The binder covers a short helix and the neighboring loops on a PA domain-containing protein from Rhabditomorpha. This surface mixes leucines and aromatic rings with charged side chains and exposed backbone.

Target sequence: MLLSFLLPVFISSVAAQNALFFYIDQPKQLSYTYQMQPSTSIGAPFPKYSYKKASLVYAHPAQGCQPLKNKLGPNEVVLLERGECSFVEKVINAENAGALIALITDSYAGTDEFVDMVTDSTERRAGIPAGYITGASGRRIRDFLLYSDGDIRLTIPLNHTLHMLRDIPSKPPWELW

Starting minibinder, 63 residues: MTERRRRKLRAILASMTAEELAQELRFARQSPFDSEEVLRIIQYQYHRQRRREGRGGGRSRRQ

In silico complex, binder last:
Amino acid sequence: MLLSFLLPVFISSVAAQNALFFYIDQPKQLSYTYQMQPSTSIGAPFPKYSYKKASLVYAHPAQGCQPLKNKLGPNEVVLLERGECSFVEKVINAENAGALIALITDSYAGTDEFVDMVTDSTERRAGIPAGYITGASGRRIRDFLLYSDGDIRLTIPLNHTLHMLRDIPSKPPWELW
Amino acid sequence: MTERRRRKLRAILASMTAEELAQELRFARQSPFDSEEVLRIIQYQYHRQRRREGRGGGRSRRQ
Repeated sequence: MLLSFLLPVFISSVAAQNALFFYIDQPKQLSYTYQMQPSTSIGAPFPKYSYKKASLVYAHPAQGCQPLKNKLGPNEVVLLERGECSFVEKVINAENAGALIALITDSYAGTDEFVDMVTDSTERRAGIPAGYITGASGRRIRDFLLYSDGDIRLTIPLNHTLHMLRDIPSKPPWELW
Repeated sequence: MTERRRRKLRAILASMTAEELAQELRFARQSPFDSEEVLRIIQYQYHRQRRREGRGGGRSRRQ
């Protein structure tokens, strides 16, 4: 009984232990370490190594519920919006477009909570990694991609040893958790 | 803004309803990344999309 209660609370309290991170190398306005929640139920596991200076692009259509119009390649991570269809459908559409990794967010609802990316009633699973980022960070990343003239480069996933986390700038100032 | 970036922005905005574009205007005005050019582009598409939805029965195939 006590171990069962401690285990769920411990898992909730240590969601960050199951969390992964990425760093935005440029632009300076976004150069922080971001938390993402991976999901192996809808996508592949993240590798143990980092992709360095990968490109981040915004999906078109944003929700990824139809084939993406983006021309993606092996160095590109795609940011998709939650809603309209299942998480697994979005990540499959990102994989079919050639994306390296799919990141999903909810920029419009603006919640700063992580969403557990559960599978749908199909038995599908994408062959690329998928991570969720909070709407607070997703919104700022999206605004840069839409409203500025610059590109985003990122390192993903980060090695989450103590040294890597200590050597990288802190979490974004707009993130509550 | 470069012409390539401008075309990308317009392509994304073209898939939005008037309600979504109104929300984009509110967000862009609050964003540290906006510019006068970006605001004008969003405003233009918003008014254009409003006219389409009002003139053609107001239905958009955004769903």

The target helix runs from R139 to Y147 and leads into a loop containing D149, while Q29, H60 and Y108 lie in other loops around the site. Every edit below is in the binder. All structures and outcomes reflect how a structure prediction model sees the interface, and none comes from an experiment.

What happens with F to I at position 33, in a binder loop? Predicted binding is greatly reduced. F33 rests against target Q29, D143 and F144, whereas the variant cannot be placed with confidence. Isoleucine is also hydrophobic, so the size or flat shape of the ring probably matters.

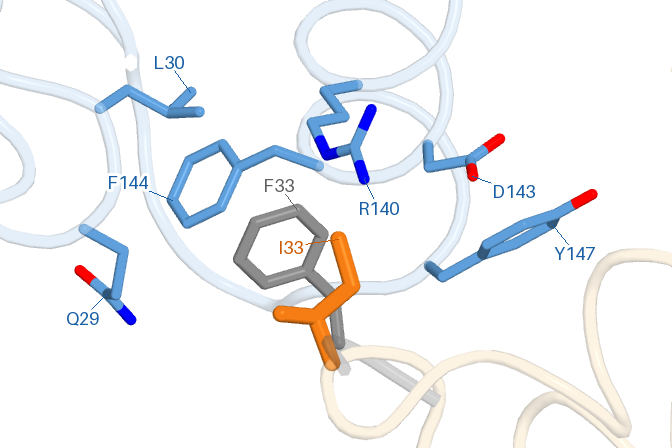
F to I at position 33, overlaid on the parent pose, with the old side chain gray, the new one orange and target residues, including Q29, D143 and F144, blue. The close-ups each come from a single predicted structure, whose polar contacts are dashed; the text counts only contacts that most of the models share.

What about Q to I at position 23, in the second helix, with F to A at position 33? The pair ranks far worse. In the parent sequence Q23 touches target Y108, but this variant has no reliable pose. Losing the F33 ring could be enough to explain that, although the edits are not separated.

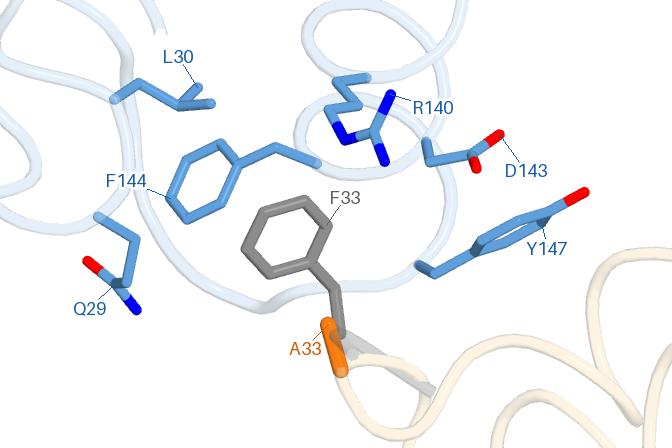
F to A at position 33, overlaid on the parent pose near target Q29, D143 and F144.

How does F to S at position 27, also in the second helix, fare? It is predicted to impair binding. F27 lies against target Y108 and R139, and with serine the binder's placement becomes uncertain. A small polar group presumably cannot replace the broad face that a ring offers to tyrosine and arginine.

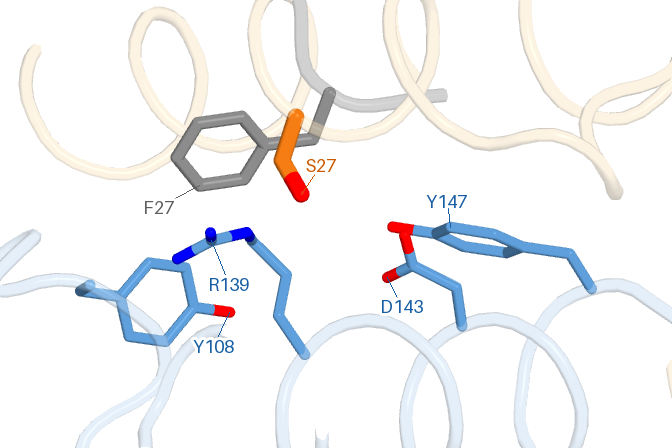
F to S at position 27, with target Y108 and R139.

What follows from R to I at position 5, in the first helix? The variant ranks worse. R5 hydrogen bonds to the backbone of target L145, S148 and G150 and forms a salt bridge with D151. An isoleucine side chain can do neither, which may be why no dependable pose emerges.

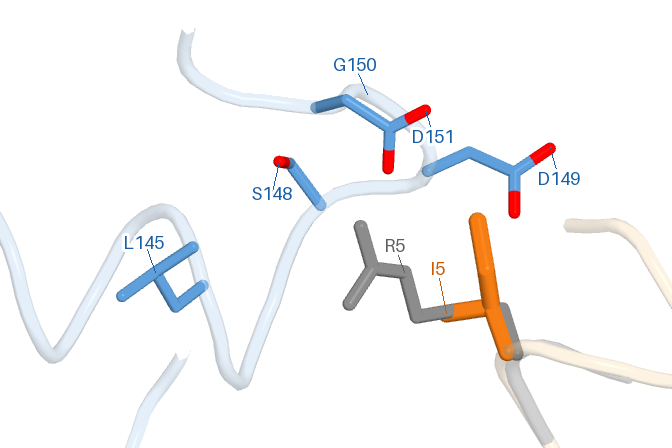
R to I at position 5, overlaid on the parent pose near target L145, S148, G150 and D151.

How do Q to W at position 23 and E to V at position 24 act together? They are predicted to destabilize the complex severely. Q23 meets target Y108, while E24 forms a salt bridge with R142 and a hydrogen bond to Y147. The variant's arrangement is unclear, and tryptophan's bulk, the missing carboxylate or both could be responsible.

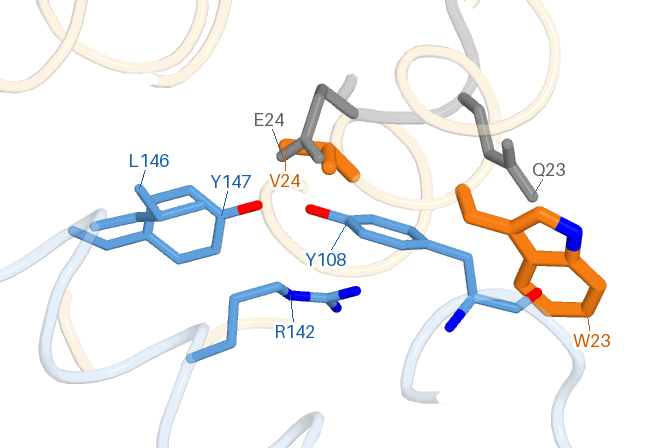
Q to W at position 23 and E to V at position 24, with target Y108, R142 and Y147.

What does E to Y at position 24 do alone? Predicted binding is sharply reduced, and the binder finds no clear placement. Tyrosine can still hydrogen bond, but it is larger and neutral, suggesting that glutamate's charge or fit beside target R142 and Y147 is important.

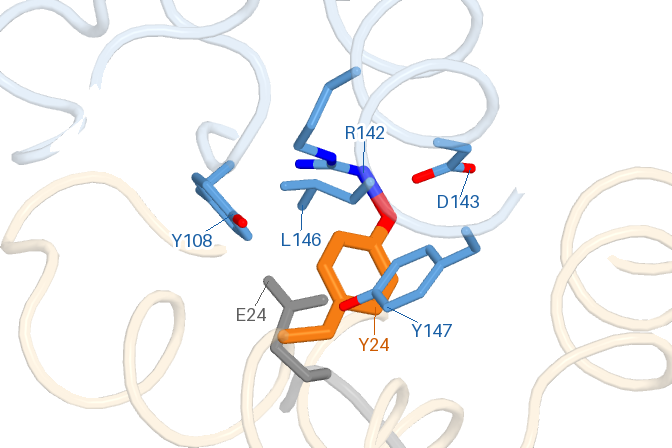
E to Y at position 24, with target R142 and Y147.

And E to R at position 24? This ranks far worse than the parent sequence, which is still the starting design. A positive side chain replaces the salt bridge partner of target R142. Repulsion is a plausible cause, though the modelled pose is too uncertain to show it.

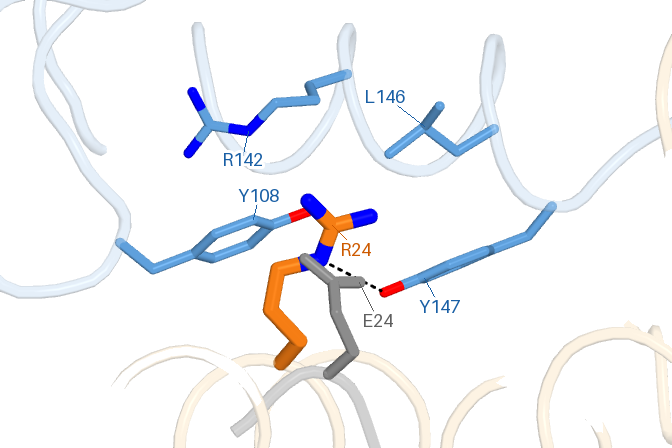
E to R at position 24, with target R142 and Y147.

What comes of S to D at position 15, in the first helix? Predicted binding is greatly improved, and the variant becomes the parent sequence. S15 only grazes target H60, whereas D15 hydrogen bonds to it and forms a salt bridge with K69. The carboxylate seems to put an underused patch to work, outweighing the loss of contact between binder I12 and target L146.

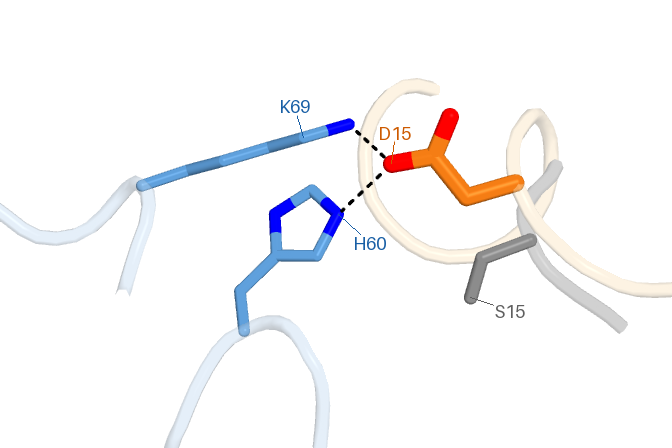
S to D at position 15, with target H60 and K69.

How does I to K at position 12, a helical turn away, compare? It is predicted to impair binding severely. I12 now leans on target H60, and the lysine variant has no trustworthy pose. A flexible, charged side chain is probably a poor substitute for compact nonpolar packing here.

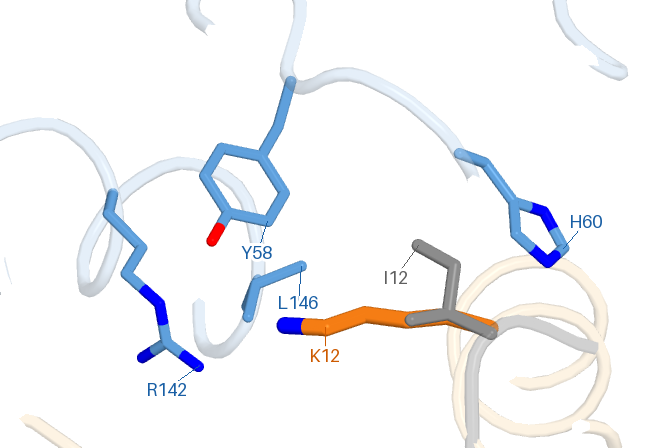
I to K at position 12, overlaid on the parent pose near target Y58, H60, R142 and L146.

With D15 in place, what does E to R at position 24 do? Again it ranks far worse. E24 still bonds to target R142 and Y147 in the parent sequence, and arginine leaves the docking unresolved. The new contacts at D15 apparently cannot make up for this charge reversal.

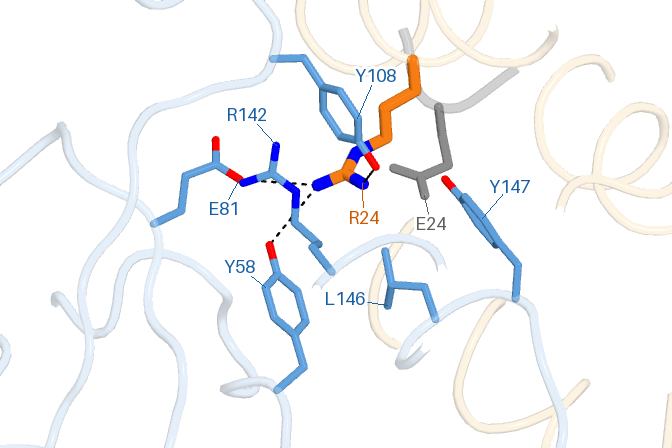
E to R at position 24, with target residues including Y58, E81, R142 and Y147.

What about R to K at position 5 with P to E at position 32? Predicted binding is improved, and both edits are carried forward. K5 keeps the hydrogen bonds to the backbone of target L145 and S148, though here not G150. In the binder loop, P32 merely rests on target R140, while E32 forms a salt bridge with it. That charge pair is an appealing explanation, but neither edit is tested alone.

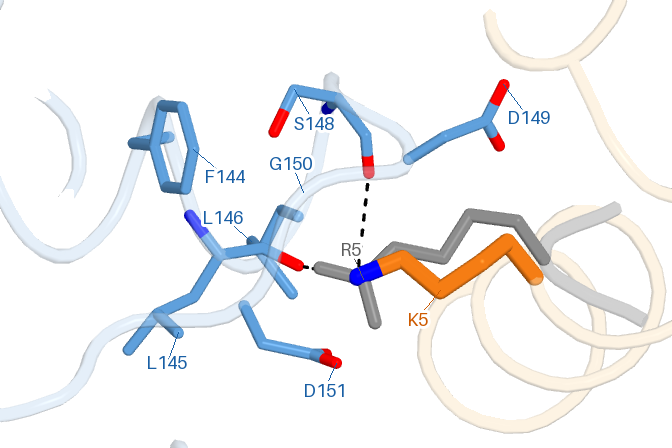
R to K at position 5, with target L145, S148, D149 and G150.

What is the effect of Q to R at position 43, in the third helix? Predicted binding is essentially unchanged, so the parent sequence stays. Neither side chain makes lasting contact with the target, which probably leaves the added charge without a partner there.

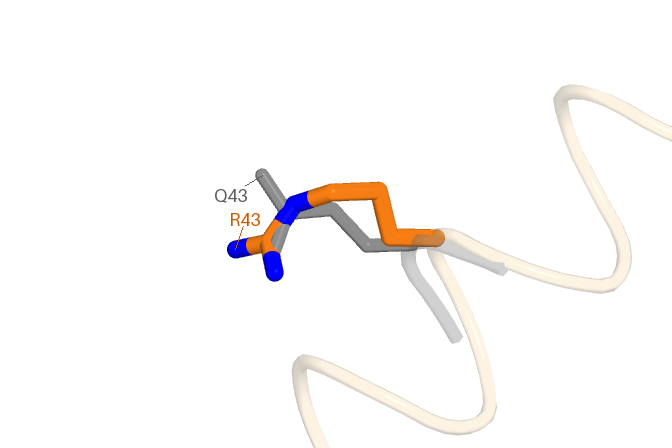
Q to R at position 43, with no target residue close enough to draw.

How does E to V at position 24 fare alongside I to Y at position 42? The variant ranks far worse and cannot be positioned reliably. E24 engages target R142 and Y147, while I42, in the third helix, only brushes Y147. The result fits every earlier loss of E24, although the larger ring at position 42 may contribute.

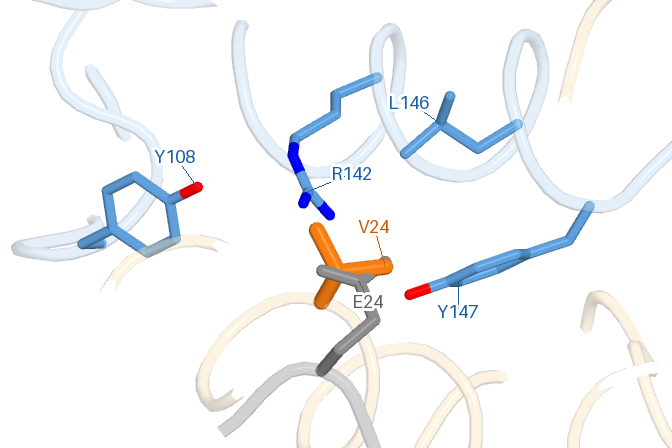
E to V at position 24, overlaid on the parent pose near target R142 and Y147.

What happens with S to W at position 31 and V to F at position 38? Together they are predicted to destabilize the complex greatly. Loop residue S31 sits against target D143 and Y147, and V38 meets Y147 from the third helix. Large rings may crowd that tyrosine, but the new pose is uncertain and neither edit can be singled out.

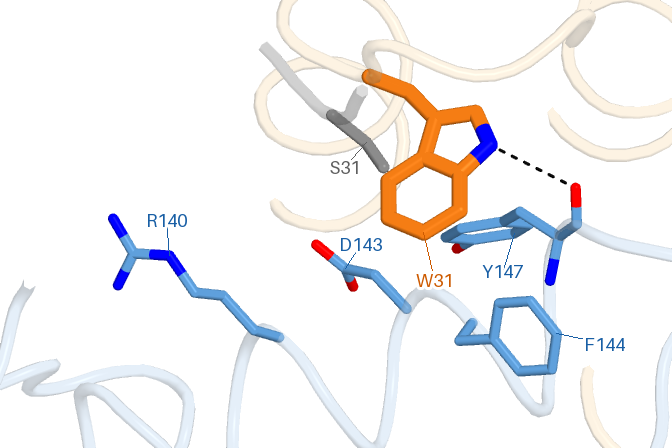
S to W at position 31, with target R140, D143, F144 and Y147.

Where does R to K at position 29, in the second helix, rank? It comes out about level with the parent sequence and is not kept. The positive charge is preserved, and neither residue engages the target consistently.

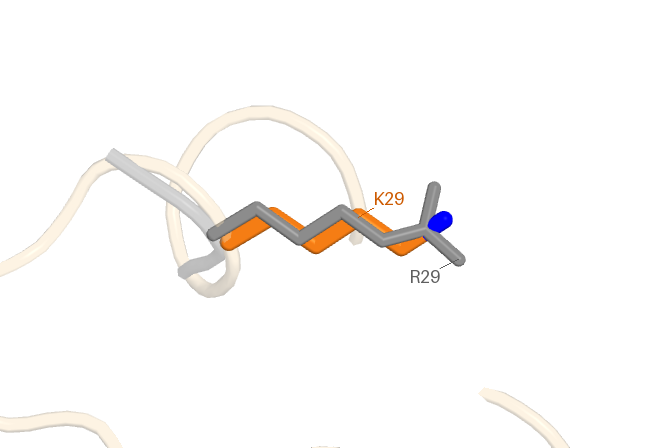
R to K at position 29, with no target residue near enough to show.

What do T to S at position 2 and Q to R at position 43 bring? They leave predicted binding about the same, and neither is adopted. S2 retains the backbone hydrogen bond to target D149 and adds a further hydrogen bond to it, while binder M1 loses its packing there. These small shifts may cancel, and position 43 still has no steady target partner.

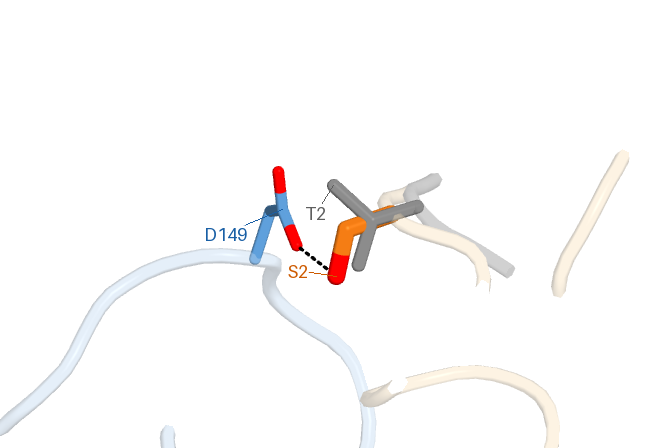
T to S at position 2, with target D149.

How about G to A at position 54, in the third helix? The ranking is effectively unchanged, and glycine stays. Alanine generally favors helices, but neither residue keeps up a contact with the target.

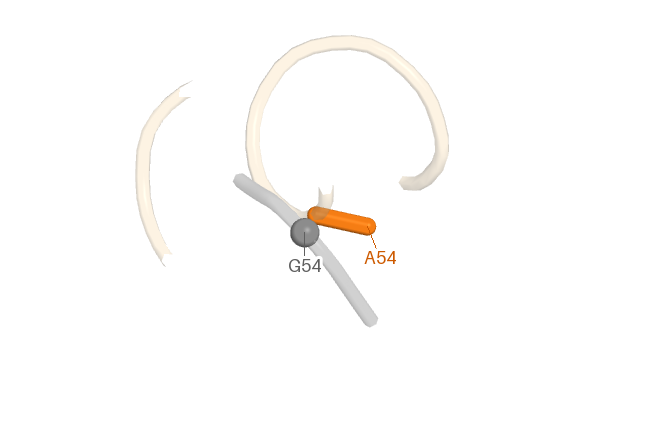
G to A at position 54, with no target residue within drawing range.

What results from D to N at position 34, in the loop before the third helix? The edit is predicted to stabilize the complex and joins the parent sequence. Neither residue touches the target steadily, so direct contacts do not explain the gain. Neighboring F33 does pick up packing against target L30, so removing the charge may let the loop settle differently.

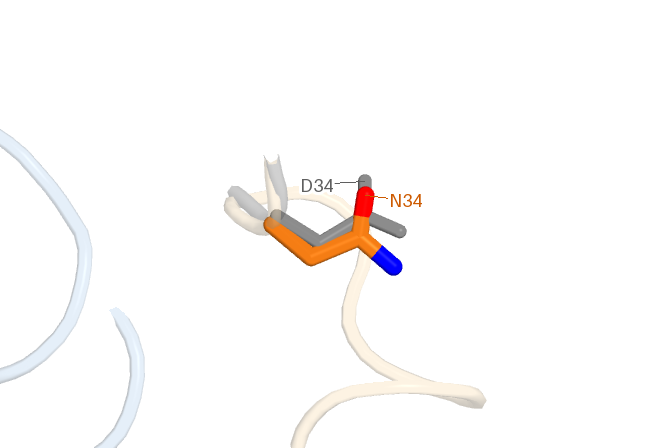
D to N at position 34, with no target residue close enough to draw.

What does A to D at position 28, in the second helix, do? Predicted binding is strongly reduced, and alanine is retained. Its methyl group lies against target Y147, whereas the variant lacks a convincing pose. Aspartate is larger and costly to shield from water, so it probably fits poorly against the ring.

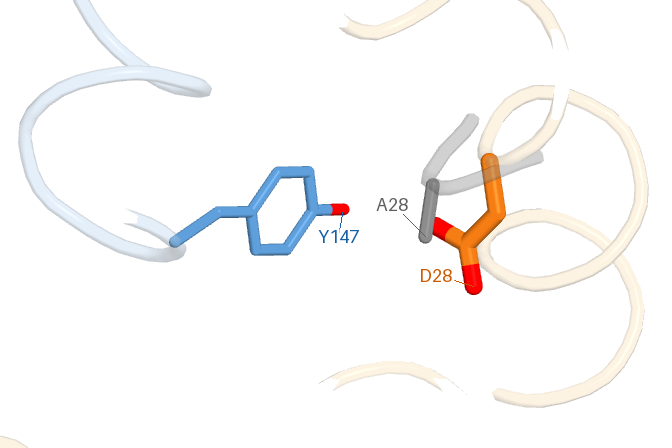
A to D at position 28, overlaid on the parent pose near target Y147.

The best design overall ranks far better than the start and has a confidently predicted interface. It carries R to K at position 5, S to D at position 15, P to E at position 32 and D to N at position 34.

Final sequence: MTERKRRKLRAILADMTAEELAQELRFARQSEFNSEEVLRIIQYQYHRQRRREGRGGGRSRRQ

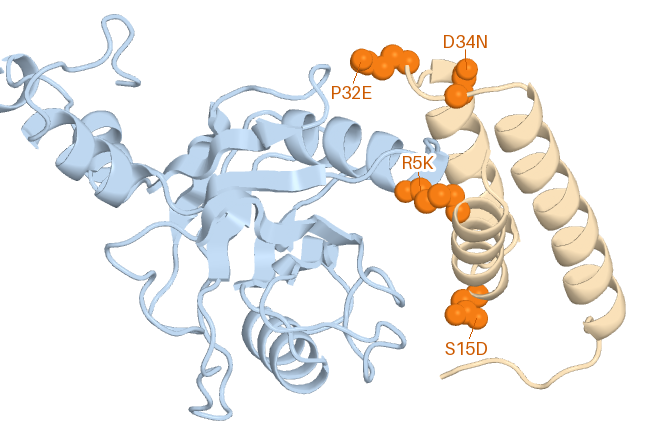
The whole final complex, with the target pale blue, the binder pale orange and the side chains that differ from the start as orange spheres.

The predictions favor a binder that surrounds target Y147 with modestly sized side chains, namely A28, S31, V38 and I42, and supplies glutamate at position 24 to bond with both that tyrosine and R142. They also favor aromatic rings at position 27, against target Y108 and R139, and at position 33, against Q29, L30, D143 and F144.

Around this core, the clearest predicted gain comes from aspartate at position 15, facing target H60 and K69, with nonpolar I12 alongside. Position 5 suits a long, positive hydrogen bond donor that reaches the backbone at the end of the target helix. Glutamate at position 32 complements target R140, though its benefit is seen only together with K5, and asparagine is preferred to aspartate at position 34. The predictions argue against replacing binder E24, shrinking F27 or F33, putting isoleucine at position 5, lysine at 12 or aspartate at 28, and placing large rings at 31 and 38 together.